The target is an HpcH/HpaI aldolase/citrate lyase domain-containing protein from Alphaproteobacteria: MGAGHFDLRGRLATGEPFLFSWMSIPSANLAAQVARLPFDGVCLDMQHGMIGFSDAVPMIAAINAAGRPAIVRSLWNDPGIPGQALDAGAAAVICPMINSRTQAEALVRAAKYPPAGGRSWGGYTALQASGLTAAEYLGNANRMTMVFAMIETVEALTNVEEIAATPGLDGLFVGPSDLSIALSNGTGIDKTGPATLAAMEKVVAAAKRNGLVAGAFGGNADVISAYMNLGFTFFAAAVDVDLLHWGAASLMASFKPV

The starting binder is a nanobody: QGQLVESGGGLVQPGGSLRLSCADAGNSSNILLMGWYRQAPGKERELVARISDGGVIDYADFVKGRFTISRDNAKSTLYLQMNSLKPEDTAMYYCAKLVFLDYAEEEEYWGQGTRVTVSA

Computed backbone of the complex, before any changes:
Amino acid sequence: MGAGHFDLRGRLATGEPFLFSWMSIPSANLAAQVARLPFDGVCLDMQHGMIGFSDAVPMIAAINAAGRPAIVRSLWNDPGIPGQALDAGAAAVICPMINSRTQAEALVRAAKYPPAGGRSWGGYTALQASGLTAAEYLGNANRMTMVFAMIETVEALTNVEEIAATPGLDGLFVGPSDLSIALSNGTGIDKTGPATLAAMEKVVAAAKRNGLVAGAFGGNADVISAYMNLGFTFFAAAVDVDLLHWGAASLMASFKPV
Amino acid sequence: QGQLVESGGGLVQPGGSLRLSCADAGNSSNILLMGWYRQAPGKERELVARISDGGVIDYADFVKGRFTISRDNAKSTLYLQMNSLKPEDTAMYYCAKLVFLDYAEEEEYWGQGTRVTVSA
């Protein structure tokens, strides 16, 4: 494998927890700094972040140059983005709002080359970064890349076994804030409440039965630990904006009035 | 029930000592401050001592020299060593923490308290 190429699939197959950062700020310079932090990888949020694809390209390059895998959280159910993100050199794509097997199949079709899917050929950036010949890249790309379906609605939870059984899917990823909002019908966010944890148990069980990675958005160590106990291994650990605020709050806590 | 559990209170004579403990059963991360507060009958709750994430310690003026706050991060436990106790120290003692949450929010959590009585 060429320089900057990270074997994400192999790393996740160990079963050791993988904790990555989550970026919302569209800056390649910041991405380079975040990639040096002691997280296992860096995700770029194109859905709720201020990151457009033209921002994501240099950010992916900066993350890869630091020797970390770049992950892209795509736009809501946009079939064009998975292939573009992988062409830019992302190791994985997380696709939000997958509610059915049909949507999961469309995601796999967009992200994987035949026979697993129908990803369009033209990823010169990813090819060149891989250090492989075109024939070698085509033969290995589906193993070098991973695609995750986000489970964050009641409909997705109802259909989770069918989604998990989708050929070519690599993982499930829980958005527990959205899921808890959906489960409470809009009355609250409770990432570790009984209903949320029961739903997450269902998701990890479906992932396990189908040989998939189970991931979740965590945000802090308490929440991540609770999800590790359920069997999740792939975690969004912290958001760039929250890291900045945390650092400032930590420094300034010593100067709060009595 | 809260995440914080105080212990170590009791009856003690003037000049005596007690060591209060506060176990963080929730094993919270992202703690900005932890502290001890007290409330005597008919009085407002007041700060006794606090320790920041960075290790900076503040004591209330009335405590100066008599009490020592410390934290054992490995055990997720906050302590208050109280020496040279006076009848004026009689109060319910509470452990509290300030936690950083998502979206730059902060939230306080309180224990149920442990009673300290200083009397002849």

The site centres on a target helix spanning Val241 to Phe255, the tail after it, and patches around Lys191 and Asp222. Numbering is sequential along each chain, and here residues up to 120 are the binder's, while higher numbers are the target's. All structures and effects come from comparing computer predictions, not from measurements.

Q: What does serine in place of Asn27, in the CDR1 loop, do?

A: Predicted binding holds level. Either residue only grazes the target's Asp222, and the start remains the running best.

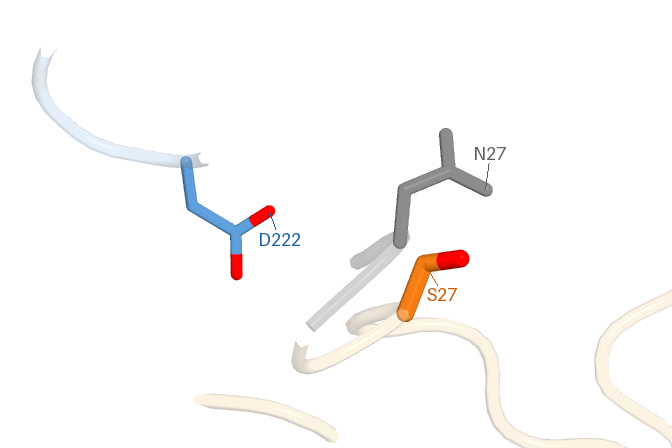
Serine (orange) in place of Asn27 (gray), with target Asp222 (blue). In every panel, a dashed line is a polar contact in that particular model; only those that persist from model to model count as bonds in the text.

Q: How about valine in place of Ile31, also in CDR1?

A: The predicted effect is neutral. Only a marginal touch on Trp246 disappears, and isoleucine stays.

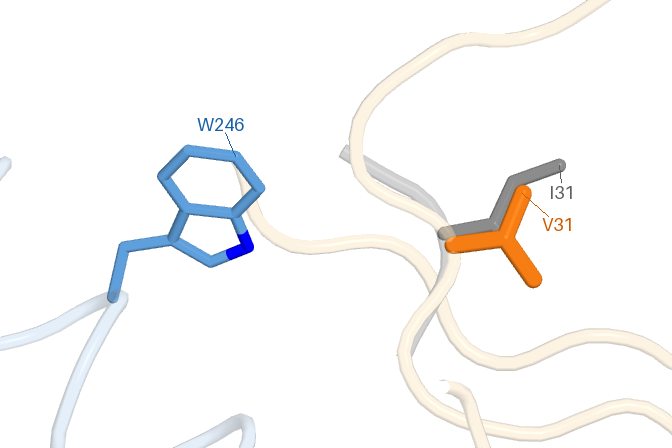
Valine in place of Ile31, with target Trp246.

Q: What follows from arginine in place of both Ser28 and Asn30, plus tyrosine in place of CDR3's Phe100?

A: The modelled interaction gets stronger, making this the running best. Arg30 keeps asparagine's packing against Trp246, adding a hydrogen bond to Gly219's backbone and a salt bridge to Asp242, which Tyr100 also hydrogen-bonds. Ser29 and Arg28's backbone bond to Asp222. A long, positive side chain plausibly suits this acidic patch, though no substitution is tested alone.

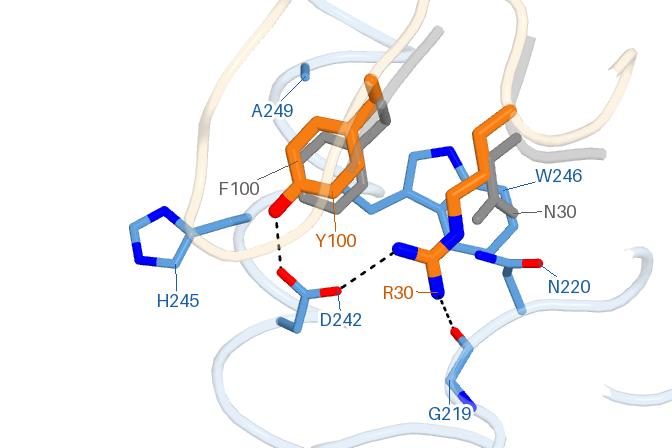
Tyrosine in place of Phe100 and arginine in place of Asn30, with target Gly219, Asp242 and Trp246.

Q: And leucine in place of Arg28, tyrosine in place of Arg30 and glutamate in place of CDR2's Asp58?

A: The predicted effect is strongly negative, so none is kept. Losing Arg30's charge may matter, but the binder cannot be placed reliably enough to tell.

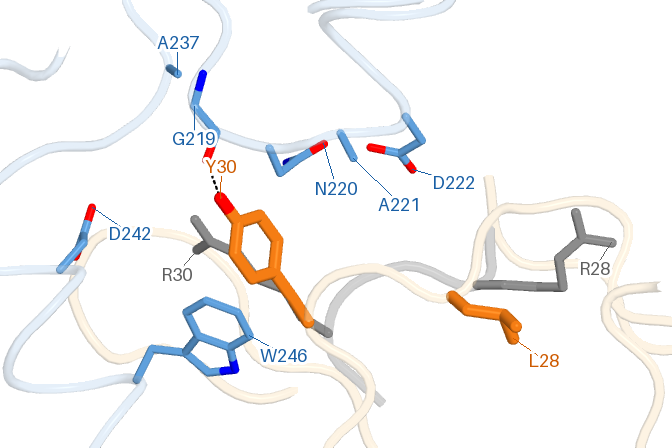
Tyrosine in place of Arg30 and leucine in place of Arg28, with target Asp222, Asp242 and Trp246.

Q: What does leucine in place of Tyr100 do?

A: It is predicted to impair binding, and tyrosine stays. Leucine still meets Trp246 and Ala249 but loses Asp242 and His245, while Arg30's salt bridge and Leu32's contact with Ser250 also go. A broad aromatic ring may fit this helix face better.

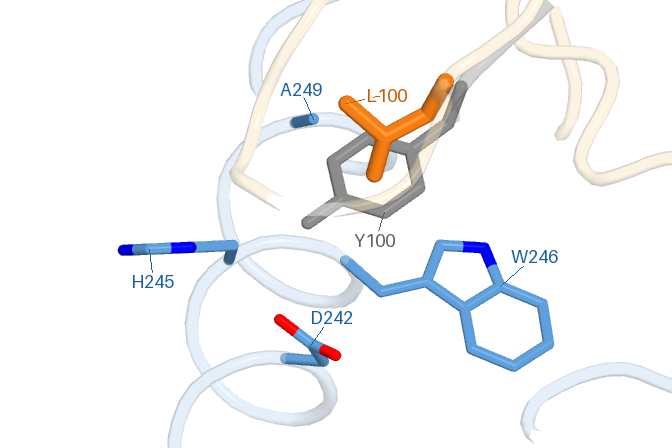
Leucine in place of Tyr100, with target Asp242, His245, Trp246 and Ala249.

Q: What about serine in place of Asn27, glycine in place of Asp102 and phenylalanine in place of Tyr103?

A: Modelled binding is much the same, and the running best stands. Ser27 gains a hydrogen bond to Asp222, and position 103 keeps its backbone bond to Asp242. Glycine removes both a salt bridge to Lys191 and a like charge near Asp242, changes that may cancel.

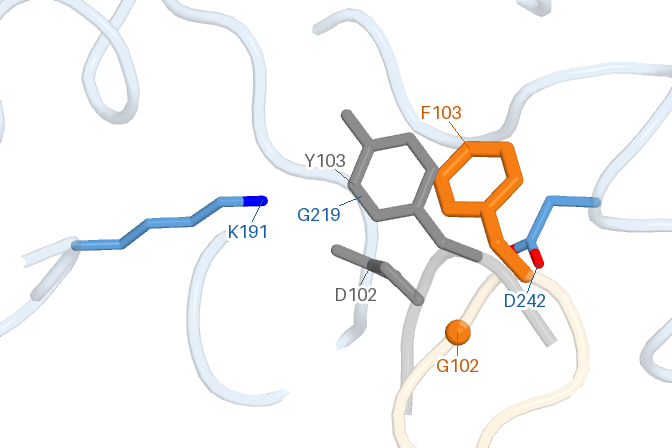
Glycine in place of Asp102 and phenylalanine in place of Tyr103, with target Lys191 and Asp242.

Q: How do arginine in place of Ser29, valine in place of Leu32 and glutamine in place of Arg50 fare?

A: The modelled interaction gets far weaker, and the set is dropped. Previously, Ser29 bonded to Asp222, Leu32 lay against Ala249 and Ser250, and Arg50 bonded to Lys256's backbone. With no dependable new structure, the cause stays open.

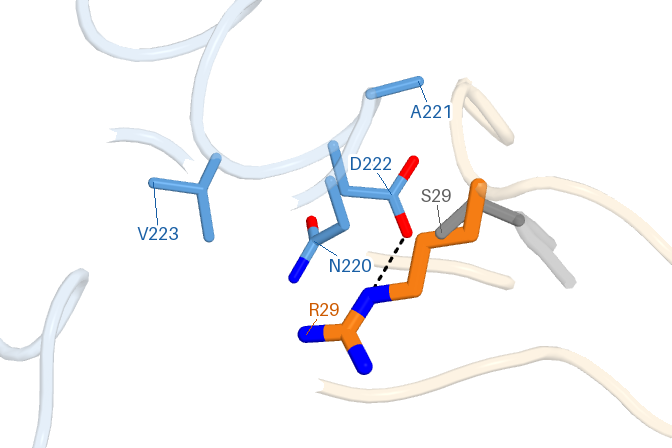
Arginine in place of Ser29, with target Asn220 and Asp222.

Q: What comes of methionine in place of Asn27, leucine in place of Gly54 and phenylalanine in place of Tyr100?

A: Together they are predicted to improve binding, and all carry forward. In CDR2, Leu54 reaches Leu251, where glycine made no lasting contact. Met27 rests against Asp222 as asparagine did, while Phe100 gives up Asp242 but retains His245, Trp246 and Ala249. The new hydrophobic contact is one possible reason.

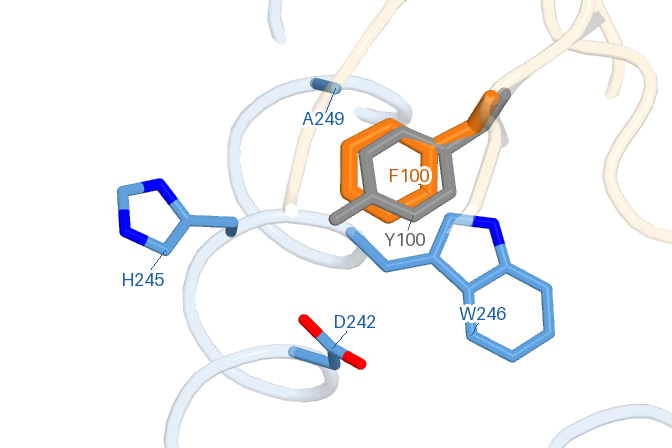
Phenylalanine in place of Tyr100, with target Asp242, His245 and Trp246.

Q: And serine in place of both Met27 and Arg28, with asparagine in place of Arg30?

A: The predicted effect is negative, leaving the running best unchanged. Asn30 still meets Trp246 but loses Gly219 and Asn220, and hydrogen bonds from positions 28 and 29 to Asp222 go. CDR1's hold appears to loosen.

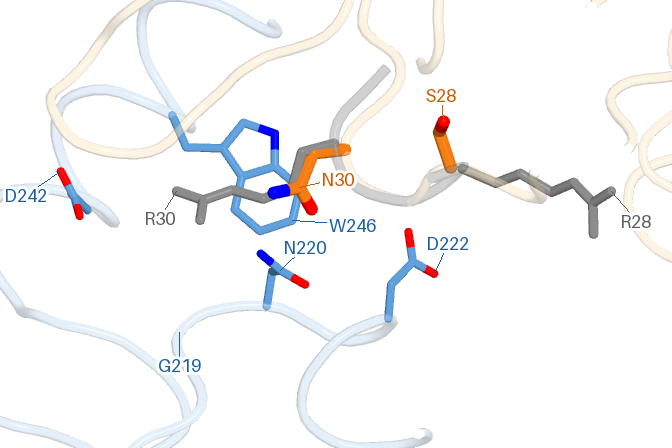
Asparagine in place of Arg30 and serine in place of Arg28, with target Gly219, Asp222 and Trp246.

Q: What happens with threonine in place of Leu32, glutamate in place of Arg50 and glutamine in place of Ser52?

A: Predicted binding falls sharply, and none is retained. No trustworthy arrangement emerges. The old residues contacted Ala249, Ser250, Ser254 and Lys256, so added polarity, reversed charge or extra bulk could each disturb that stretch.

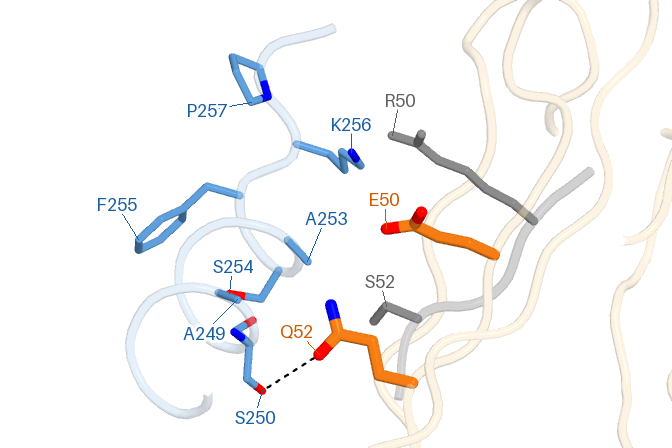
Glutamate in place of Arg50 and glutamine in place of Ser52, with target Ser254 and Lys256.

Q: What does glycine in place of Arg28 do?

A: The modelled interaction holds steady, although positions 28 and 29 lose their hydrogen bonds to Asp222. Those bonds therefore look dispensable. Arg28 stays in the running best.

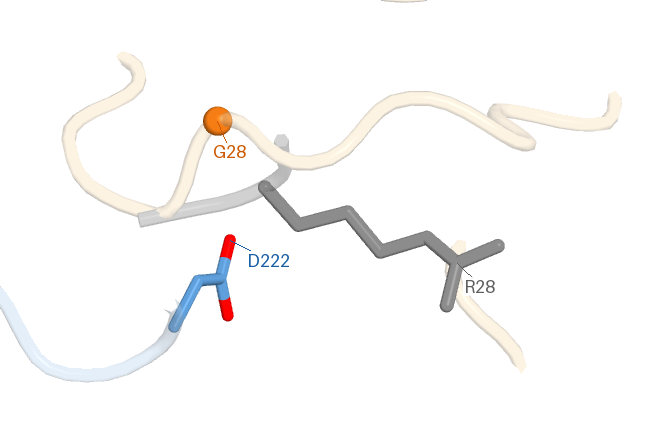
Glycine in place of Arg28, with target Asp222.

Q: How about glutamate in place of Asp53, tyrosine in place of Leu54 and leucine in place of Phe100?

A: This round is predicted to impair binding severely and is set aside. Leu100 loses His245, yet Glu53 adds a hydrogen bond to Trp246 and Tyr54 adds packing against Ser250. The contacts do not explain so large a drop.

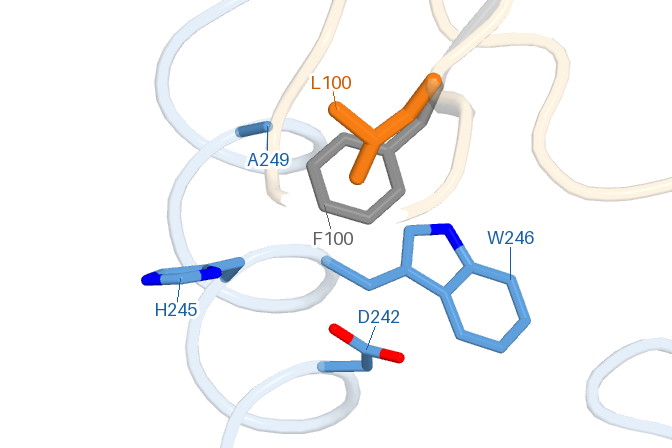
Leucine in place of Phe100, with target His245, Trp246 and Ala249.

Q: What follows from threonine in place of Arg30 and phenylalanine in place of both Leu32 and Leu33?

A: The modelled interaction gets much weaker, so the running best stands. The binder's placement is uncertain, but threonine lacks arginine's reach, and larger rings may crowd Ala249, Ser250 and Ala253, where the leucines sat.

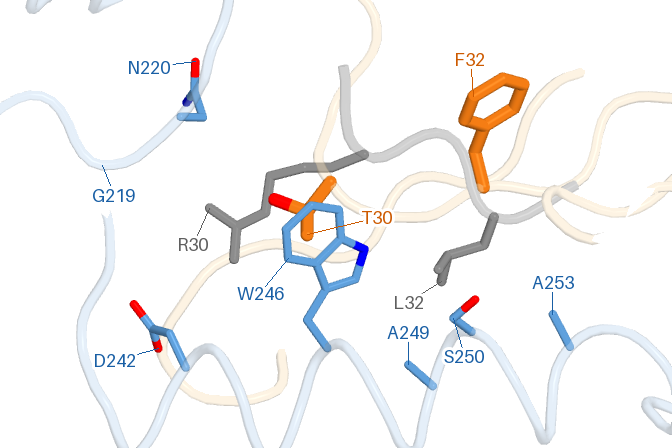
Threonine in place of Arg30 and phenylalanine in place of Leu32, overlaid on the earlier pose, with target Gly219, Trp246 and Ala249.

Q: And asparagine in place of Asp53, isoleucine in place of Val56 and leucine in place of Phe100?

A: The predicted effect is negative, and none carries forward. All three positions keep their partners. Elsewhere, Arg30 loses its bond to Gly219, Leu54 leaves Leu251, and Leu32 trades Ser250 for Trp246, suggesting a shifted fit.

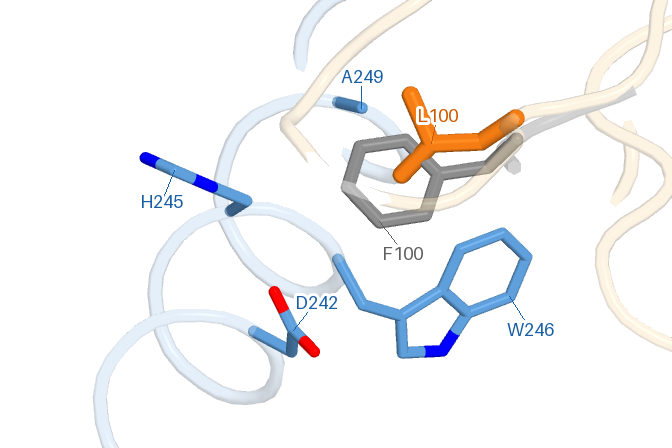
Leucine in place of Phe100, with target Asp242, His245 and Trp246.

Q: What does tryptophan in place of Ala104, in CDR3, do?

A: The predicted effect is positive, giving a new running best. Alanine touched only His245, whereas tryptophan also covers Val241 and Asp242 and hydrogen-bonds to the latter. Its broad ring and NH donor apparently outweigh Leu54's lost contact with Leu251.

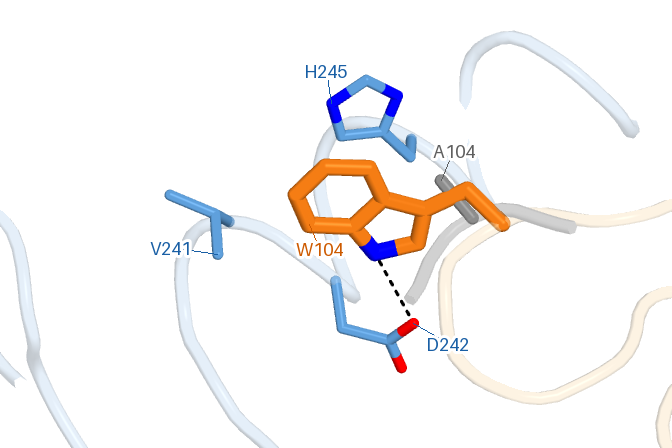
Tryptophan in place of Ala104, with target Val241, Asp242 and His245.

The best design overall carries Met27, Arg28, Arg30, Leu54 and Trp104: QGQLVESGGGLVQPGGSLRLSCADAGMRSRILLMGWYRQAPGKERELVARISDLGVIDYADFVKGRFTISRDNAKSTLYLQMNSLKPEDTAMYYCAKLVFLDYWEEEEYWGQGTRVTVSA

Its predicted binding is far stronger than the start's, with moderate confidence in the interface.

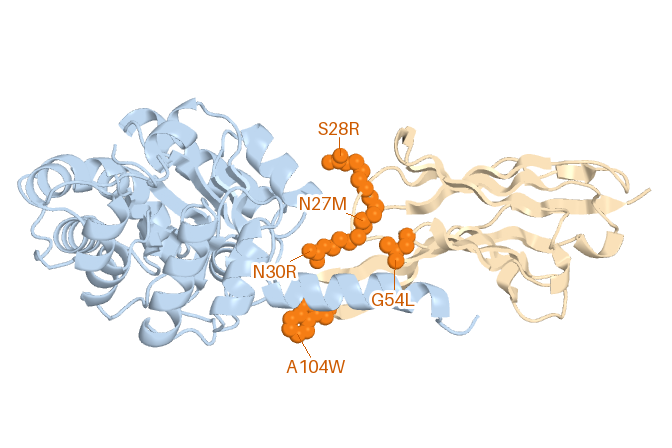
The final complex, with the target pale blue, the binder pale orange and side chains that differ from the start as orange spheres.

For this target, the predictions favor covering the helix with aromatic and aliphatic side chains: tryptophan at binder position 104, a ring at 100, and leucines at 32 and 33. Around these, they favor polar partners, with Arg30 reaching Gly219 and Asp242, Asp53 and Ser52 meeting the helix's serines, and Arg50 bonding to the backbone at Ser254 and Lys256. Single substitutions support the choices at 100 and 104, while the others rest on grouped changes and contacts. Positions 27, 28 and 31 look tolerant of the conservative or small replacements tried singly. The changes to avoid are leucine at 100 and combinations that replace Arg30, Leu32 or Arg50.